The target is a DUF1257 domain-containing protein from an unclassified Synechococcus.

Target sequence: MSHLSILPTALDDPERLQVVLQEQGYKVTRRTILFTLGSGHIPVEVLASKGSIRFGWRQLPGQQCLDLVTDLGHDAAHPFYQQLLSQIIRRYALHQAMTSIPGLQDQGYTVEAPQDFAVSR

Starting nanobody binder, numbered sequentially along the chain: QVQLQESGGGLVQAGGSLRLSCAASGSYSSNNFTTWYRQAPGKQREWVATMVFGLFLIYASSVEGRFTLSRDNAKNTVYLQMNSLKPEDTAVYYCNLLDGGRNYWGQGTQVTVSS

The two are predicted to dock like this:
């Protein structure tokens, strides 16, 4: 069987996701198919590609949030791919904060990416 | 159905420290924003600091270097450590959780900084 991996995310805005991905140099295709080895052809709302890397995000009927779909299988846990995904999520979260938190952009601010607080795994 | 409880407010002399707590209960996603706001009498509510998705901490310039956010995952609690407090930090401090487009608010905790 192929390297298909499907993981839930809390991302719910494909347009924001597209902007963030493009800022990081990915080519983005909307409403397309992620083709995998074996039987995998998964409809995705967002497909990001850069070199040999492909990340898809699928939205199931009745769900607000996107699922991450990759052709990585066991390699999805590899630190290299996790670092790429973390950067995408971090840029998405920052973009959302800038547009969603009342008062944030009304004044100067600083951003920290602290390594010293726990994040749920 | 998220409920937030702030605590840790009080009266403190200028230069002093307080630690505010925002304890959350209920079910919500890990991709959320926990924000502290403050409101002094006669003023509009002011953004203070936000913990973004548990990944970033963003601070208003007026509190940068003096206030620190942190989280205890076991207690499902976000803290605001406030050091070098000034009289202008006097306000009711509110915790907000933004999750899935929905805002949840605590009832607020009073911080009073005397000269």
């Amino acid at each position: 069987m192929s390297h298909l991996s499907i993981l839930p995310t809390a991302l719910d805005d494909p347009e924001r996701l597209q902007v963030v991905l493009q800022e990081q140099g990915y080519k983005v295709t909307r409403r397309t198919i992620l083709f995998t080895l074996g039987s995998g052809h998964i409809p995705v709302e967002v497909l990001a590609s850069k070199g040999s890397i492909r990340f898809g995000w699928r939205q199931l009927p009745g769900q607000q949030c996107l699922d991450l779909v990759t052709d990585l299988g066991h390699d999805a846990a590899h630190p290299f791919y996790q670092q790429l995904l973390s950067q995408i999520i971090r840029r998405y979260a920052l973009h959302q904060a800038m547009t969603s938190i009342p008062g944030l952009q009304d004044q100067g601010y600083t951003v920290e990416a602290p390594q010293d607080f726990a994040v749920s795994r | 159905q998220v409920q937030l409880q702030e605590s840790g407010g009080g009266l403190v002399q200028a230069g002093g420290s307080l630690r505010l707590s925002c304890a959350a209960s209920g079910s919500y996603s890990s991709n959320n924003f926990t924000t502290w706001y403050r409101q002094a009498p006669g003023k509009q509510r002011e953004w203070v600091a936000t913990m973004v998705f548990g990944l970033f901490l963003i601070y208003a310039s007026s509190v940068e270097g003096r206030f620190t956010l942190s989280r205890d995952n076991a207690k499902n609690t976000v803290y605001l450590q406030m050091n070098s407090l000034k009289p202008e930090d006097t306000a009711v401090y509110y915790c907000n959780l933004l999750d899935g487009g929905r805002n949840y608010w605590g009832q607020g905790t009073q911080v009073t900084v005397s000269s």

All structures here are computer models, and the binding outcomes are predictions drawn from them, not measurements.

With V52->T in CDR2, the binder should bind about as avidly as the starting design. V52 rests against A93 and A97 on the target's helix, whereas the similarly sized but more polar threonine only grazes them. The mutation is not kept.

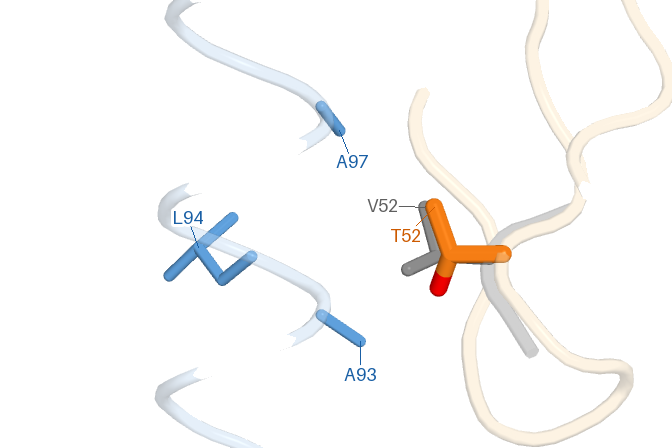
V52->T beside target A93, L94 and A97, with the old side chain gray, the new one orange and target residues blue. These views use one predicted model apiece and draw its polar contacts as dashes; the description keeps to bonds found in a majority of the models.

Next, S29->I in CDR1 is predicted to be harmful to binding. S29 has no steady contact with the target, and the variant cannot be placed reliably, so the contacts do not explain the loss.

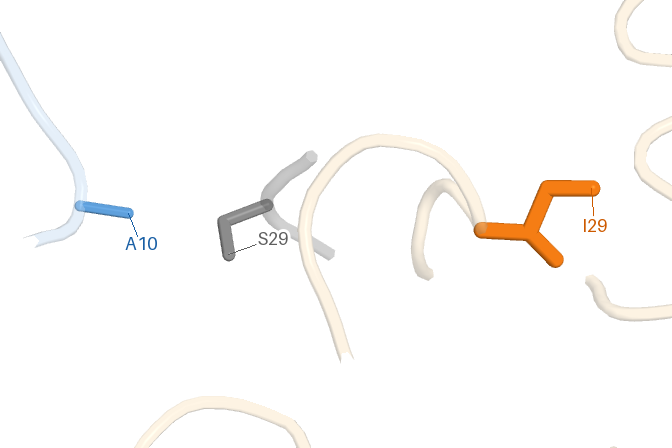
S29->I near target A10, with the variant laid onto the earlier pose.

After L98->F in CDR3, predicted binding deteriorates. L98 lies against target S100, while the variant's placement is uncertain. A rigid aromatic ring may be too bulky here.

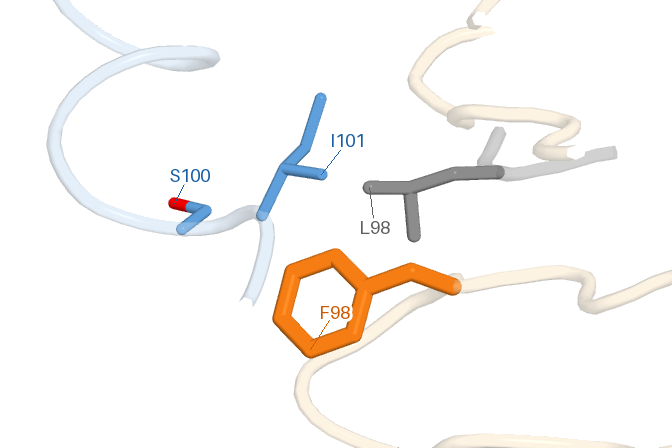
L98->F with target S100 and I101.

Where V52->Y is made, predicted affinity slips. The model finds no convincing arrangement for this complex. Since threonine is tolerated, the space against target A93 and A97 probably suits only a small side chain.

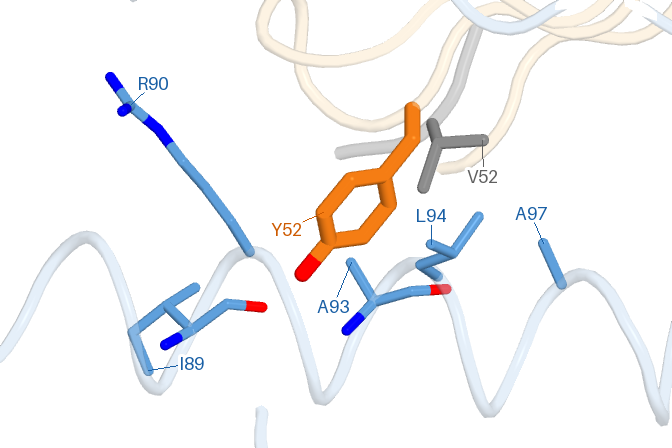
V52->Y laid onto the earlier pose, with target I89, R90, A93, L94 and A97.

The binder with L98->I should bind more avidly than the starting design. Isoleucine only brushes target S100, but binder Y37, in the framework, gains a hydrogen bond to the backbone of target P102. Branching closer to the backbone may let this neighboring surface settle in. This becomes the best design so far.

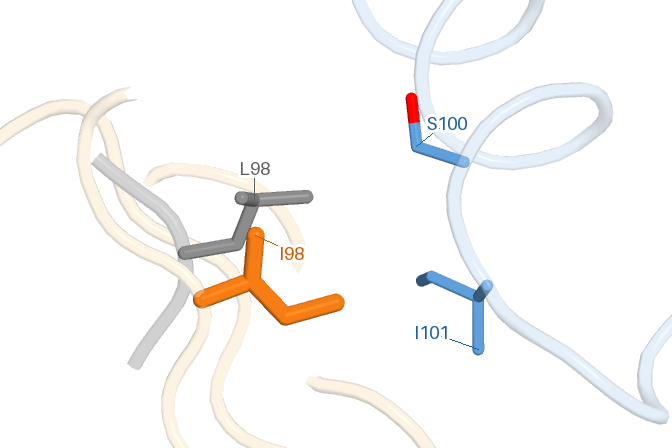
L98->I with target S100 and I101.

In CDR2, F53->M is predicted to harm binding, and is dropped. F53 covers target A93 and Q96, while methionine keeps only A93. A flat ring seems to cover this helix face better than a flexible chain.

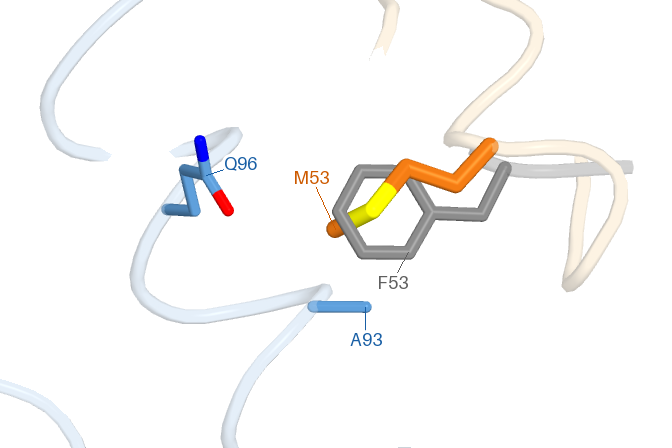
F53->M with target A93 and Q96.

After L55->G in CDR2, modeled binding improves greatly. The leucine only skims target I89, A93 and P114, and glycine makes little contact itself. The gains lie nearby: the backbone of binder G54 hydrogen-bonds to target R90, binder F56 reaches target R91, and binder I58 meets target L94.

Some contacts go, including binder F53 with target Q96 and a hydrogen bond from binder N31 to target A10. Glycine allows backbone shapes that leucine resists, so it plausibly lets the loop seat better. The mutation is carried forward.

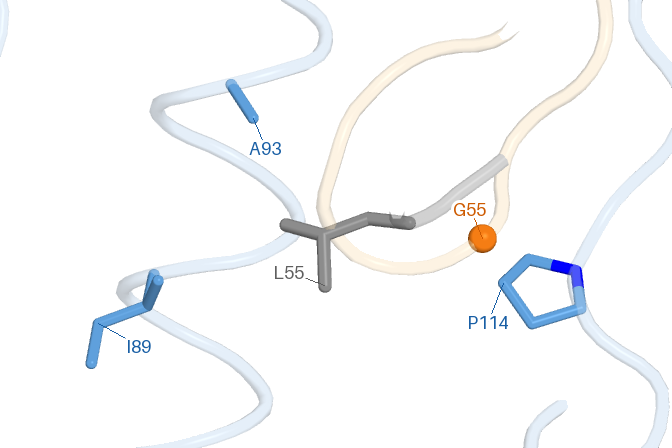
L55->G with target I89, A93 and P114.

Where N103->H is made in CDR3, predicted affinity is preserved. The asparagine has no steady partner, whereas histidine lays its ring against target P102. That contact alone brings no clear benefit, and the best design so far stands.

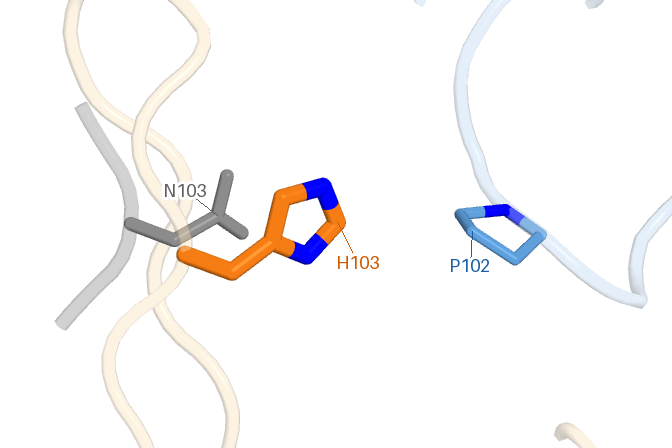
N103->H with target P102.

With I58->L in CDR2, the binder should bind far less avidly than the best design so far. I58 nestles among target L94, L104 and Y109, and leucine trades these for V111. The bond from binder G54 to target R90 also disappears. The two side chains are equally large and hydrophobic, which points to shape as the requirement.

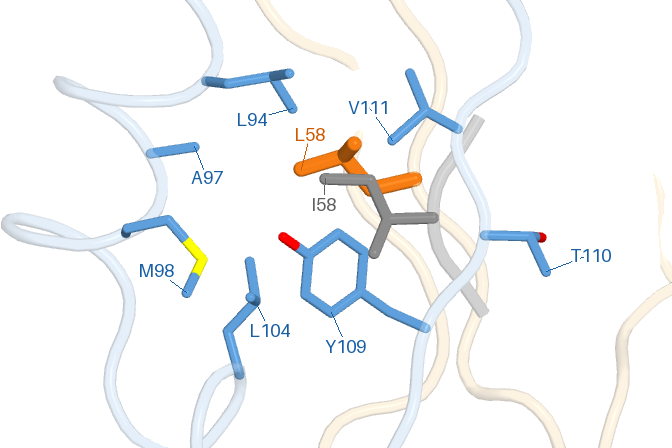
I58->L with target L94, A97, M98, L104, Y109, T110 and V111.

At the same position, I58->T is predicted to be very harmful. No dependable model of the complex emerges. Threonine branches like isoleucine but is shorter and polar, so it would presumably underfill the hydrophobic pocket. I58 stays.

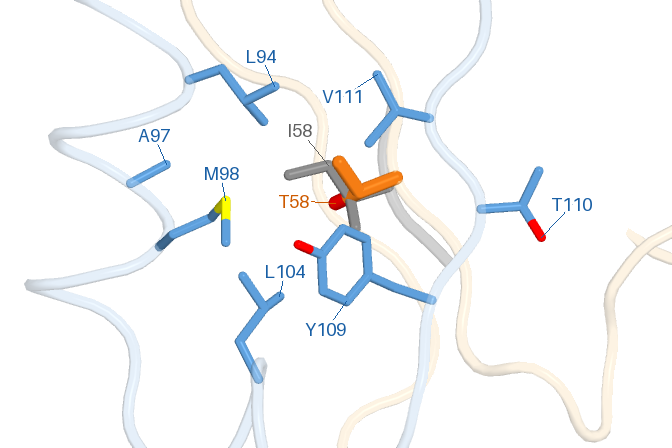
I58->T with target L94, A97, M98, L104, Y109, T110 and V111.

After L57->S in CDR2, computed binding deteriorates sharply. Serine keeps the backbone hydrogen bond to target E112 but loses leucine's side-chain contact with it. Binder V52 and I58 also part from target A97 and L94, respectively, suggesting that the longer side chain steadies the whole loop.

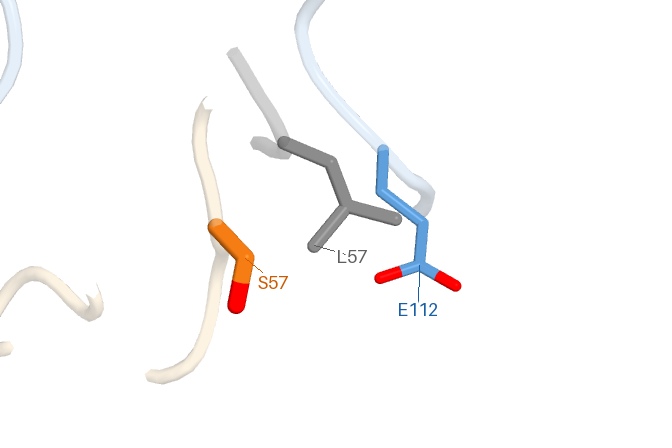
L57->S with target E112.

Where F53->N and F56->V are made together in CDR2, predicted affinity falls steeply. The binder shifts on the target. N53 leaves target A93 and only brushes A10 and Q96. F56 spreads across target R90, R91, L94, V111, A113, P114 and F117, whereas valine reaches just A93 and P114. Losing that broad cover is a likely cause, though this step cannot separate the mutations.

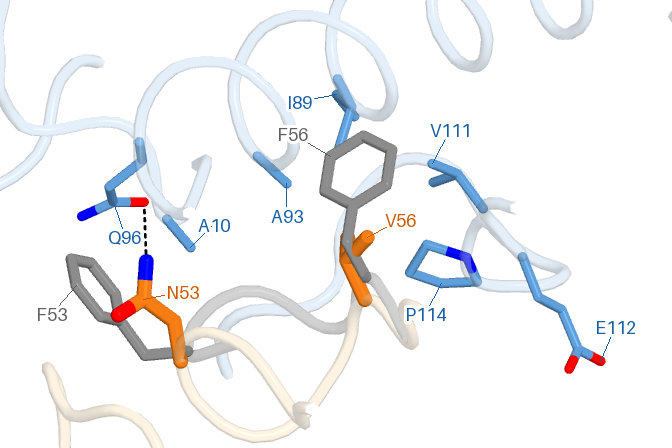
F53->N and F56->V with target A10, I89, A93, Q96, V111, E112 and P114, the old binder laid onto the new pose.

The binder with G54->L should bind much less avidly than the best design so far. Leucine gains contact with target I89, but the backbone bond to R90 is lost, and binder F56 pulls away from target R91 and L94. This CDR2 turn appears to need glycine's small size or flexibility.

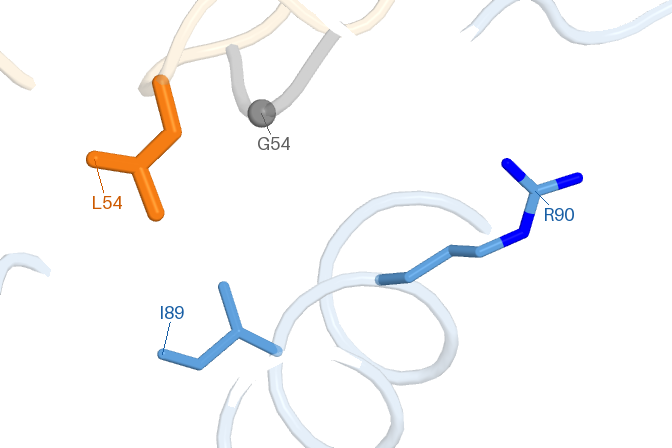
G54->L with target I89 and R90.

Together, F53->Y and G54->R are predicted to be very harmful. Y53 leaves target A93, hydrogen-bonds to Q96 and touches F117. R54 gives up the bond to target R90 and only grazes D116, and binder F56 again loses target R91 and L94. The resemblance to G54->L suggests that replacing glycine is the problem, although neither mutation is tested alone.

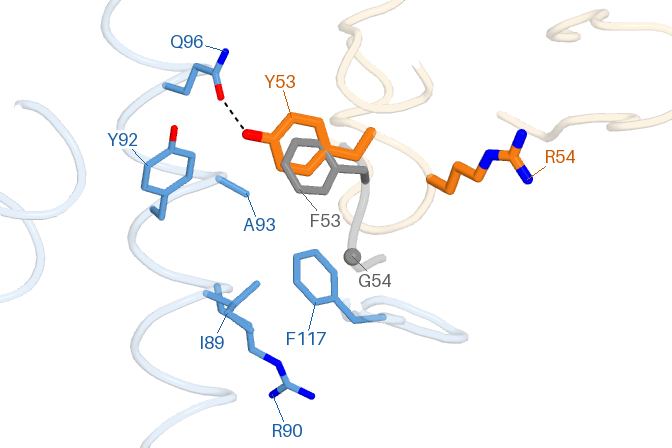
F53->Y and G54->R with target I89, R90, Y92, A93, Q96 and F117.

After F53->Y and N103->H together, predicted binding improves. Y53 keeps the ring against target A93 and adds a hydrogen bond to Q96, which its hydroxyl makes possible. H103 meets target P102, and binder I58 gains target M98. Since N103->H alone changes little, tyrosine probably contributes, but it may need the histidine. Both are carried forward.

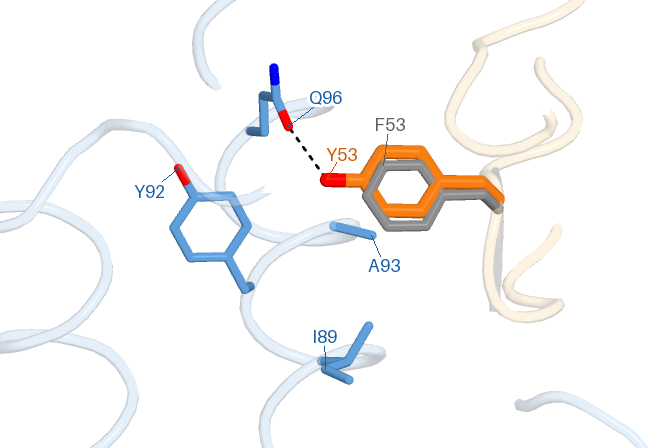
F53->Y with target I89, Y92, A93 and Q96.

Where L57->K is made, predicted affinity is preserved. Lysine retains the backbone bond and side-chain contact with target E112 and adds a salt bridge to it, while binder F56 loses target R91. Its long carbon chain seems to stand in for leucine as serine cannot, with no net gain from the charge. L57 stays.

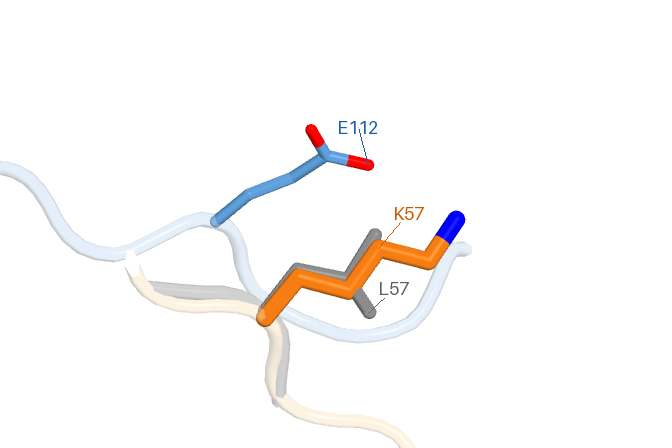
L57->K with target E112.

The best design overall carries F53->Y, L55->G, L98->I and N103->H. Its interface is modeled with confidence, and it is predicted to bind far better than the starting design.

Final sequence: QVQLQESGGGLVQAGGSLRLSCAASGSYSSNNFTTWYRQAPGKQREWVATMVYGGFLIYASSVEGRFTLSRDNAKNTVYLQMNSLKPEDTAVYYCNLIDGGRHYWGQGTQVTVSS

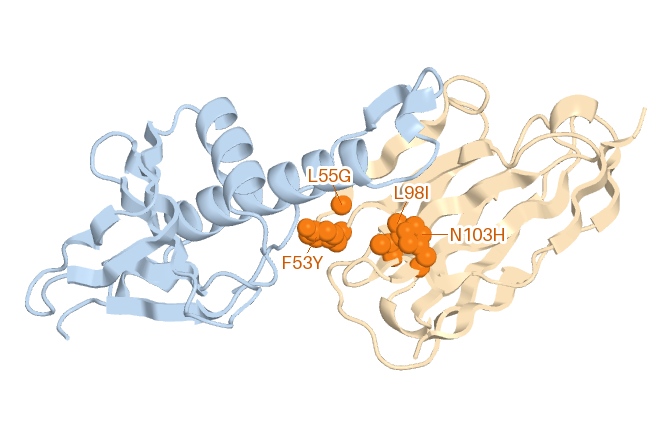
The final complex, with the target pale blue, the binder pale orange and side chains that differ from the start as orange spheres.

The predictions favor a binder whose CDR2 fits between the target's helix and strand. That means isoleucine at 58 for the pocket of target L94, M98, L104 and Y109, and probably a broad ring at 56. Against the helix, they favor a small residue at 52 and an aromatic at 53, with tyrosine able to bond to target Q96. Glycines at 54 and 55 suit the turn, and a long side chain at 57 suits target E112.

The backbones of binder L57, Y59 and S61 pair with target E112, T110 and G108, while binder F33 and W47 cover the surface around target I101 and L104. These contacts persist in the final model, though F33, W47, Y59 and S61 are never varied. In CDR3, the predictions favor isoleucine at 98 and accept histidine at 103.

They disfavor large rings at binder positions 52 and 98, isoleucine at 29, bulk at 54 or 55, a short side chain at 57, and even a conservative change at 58.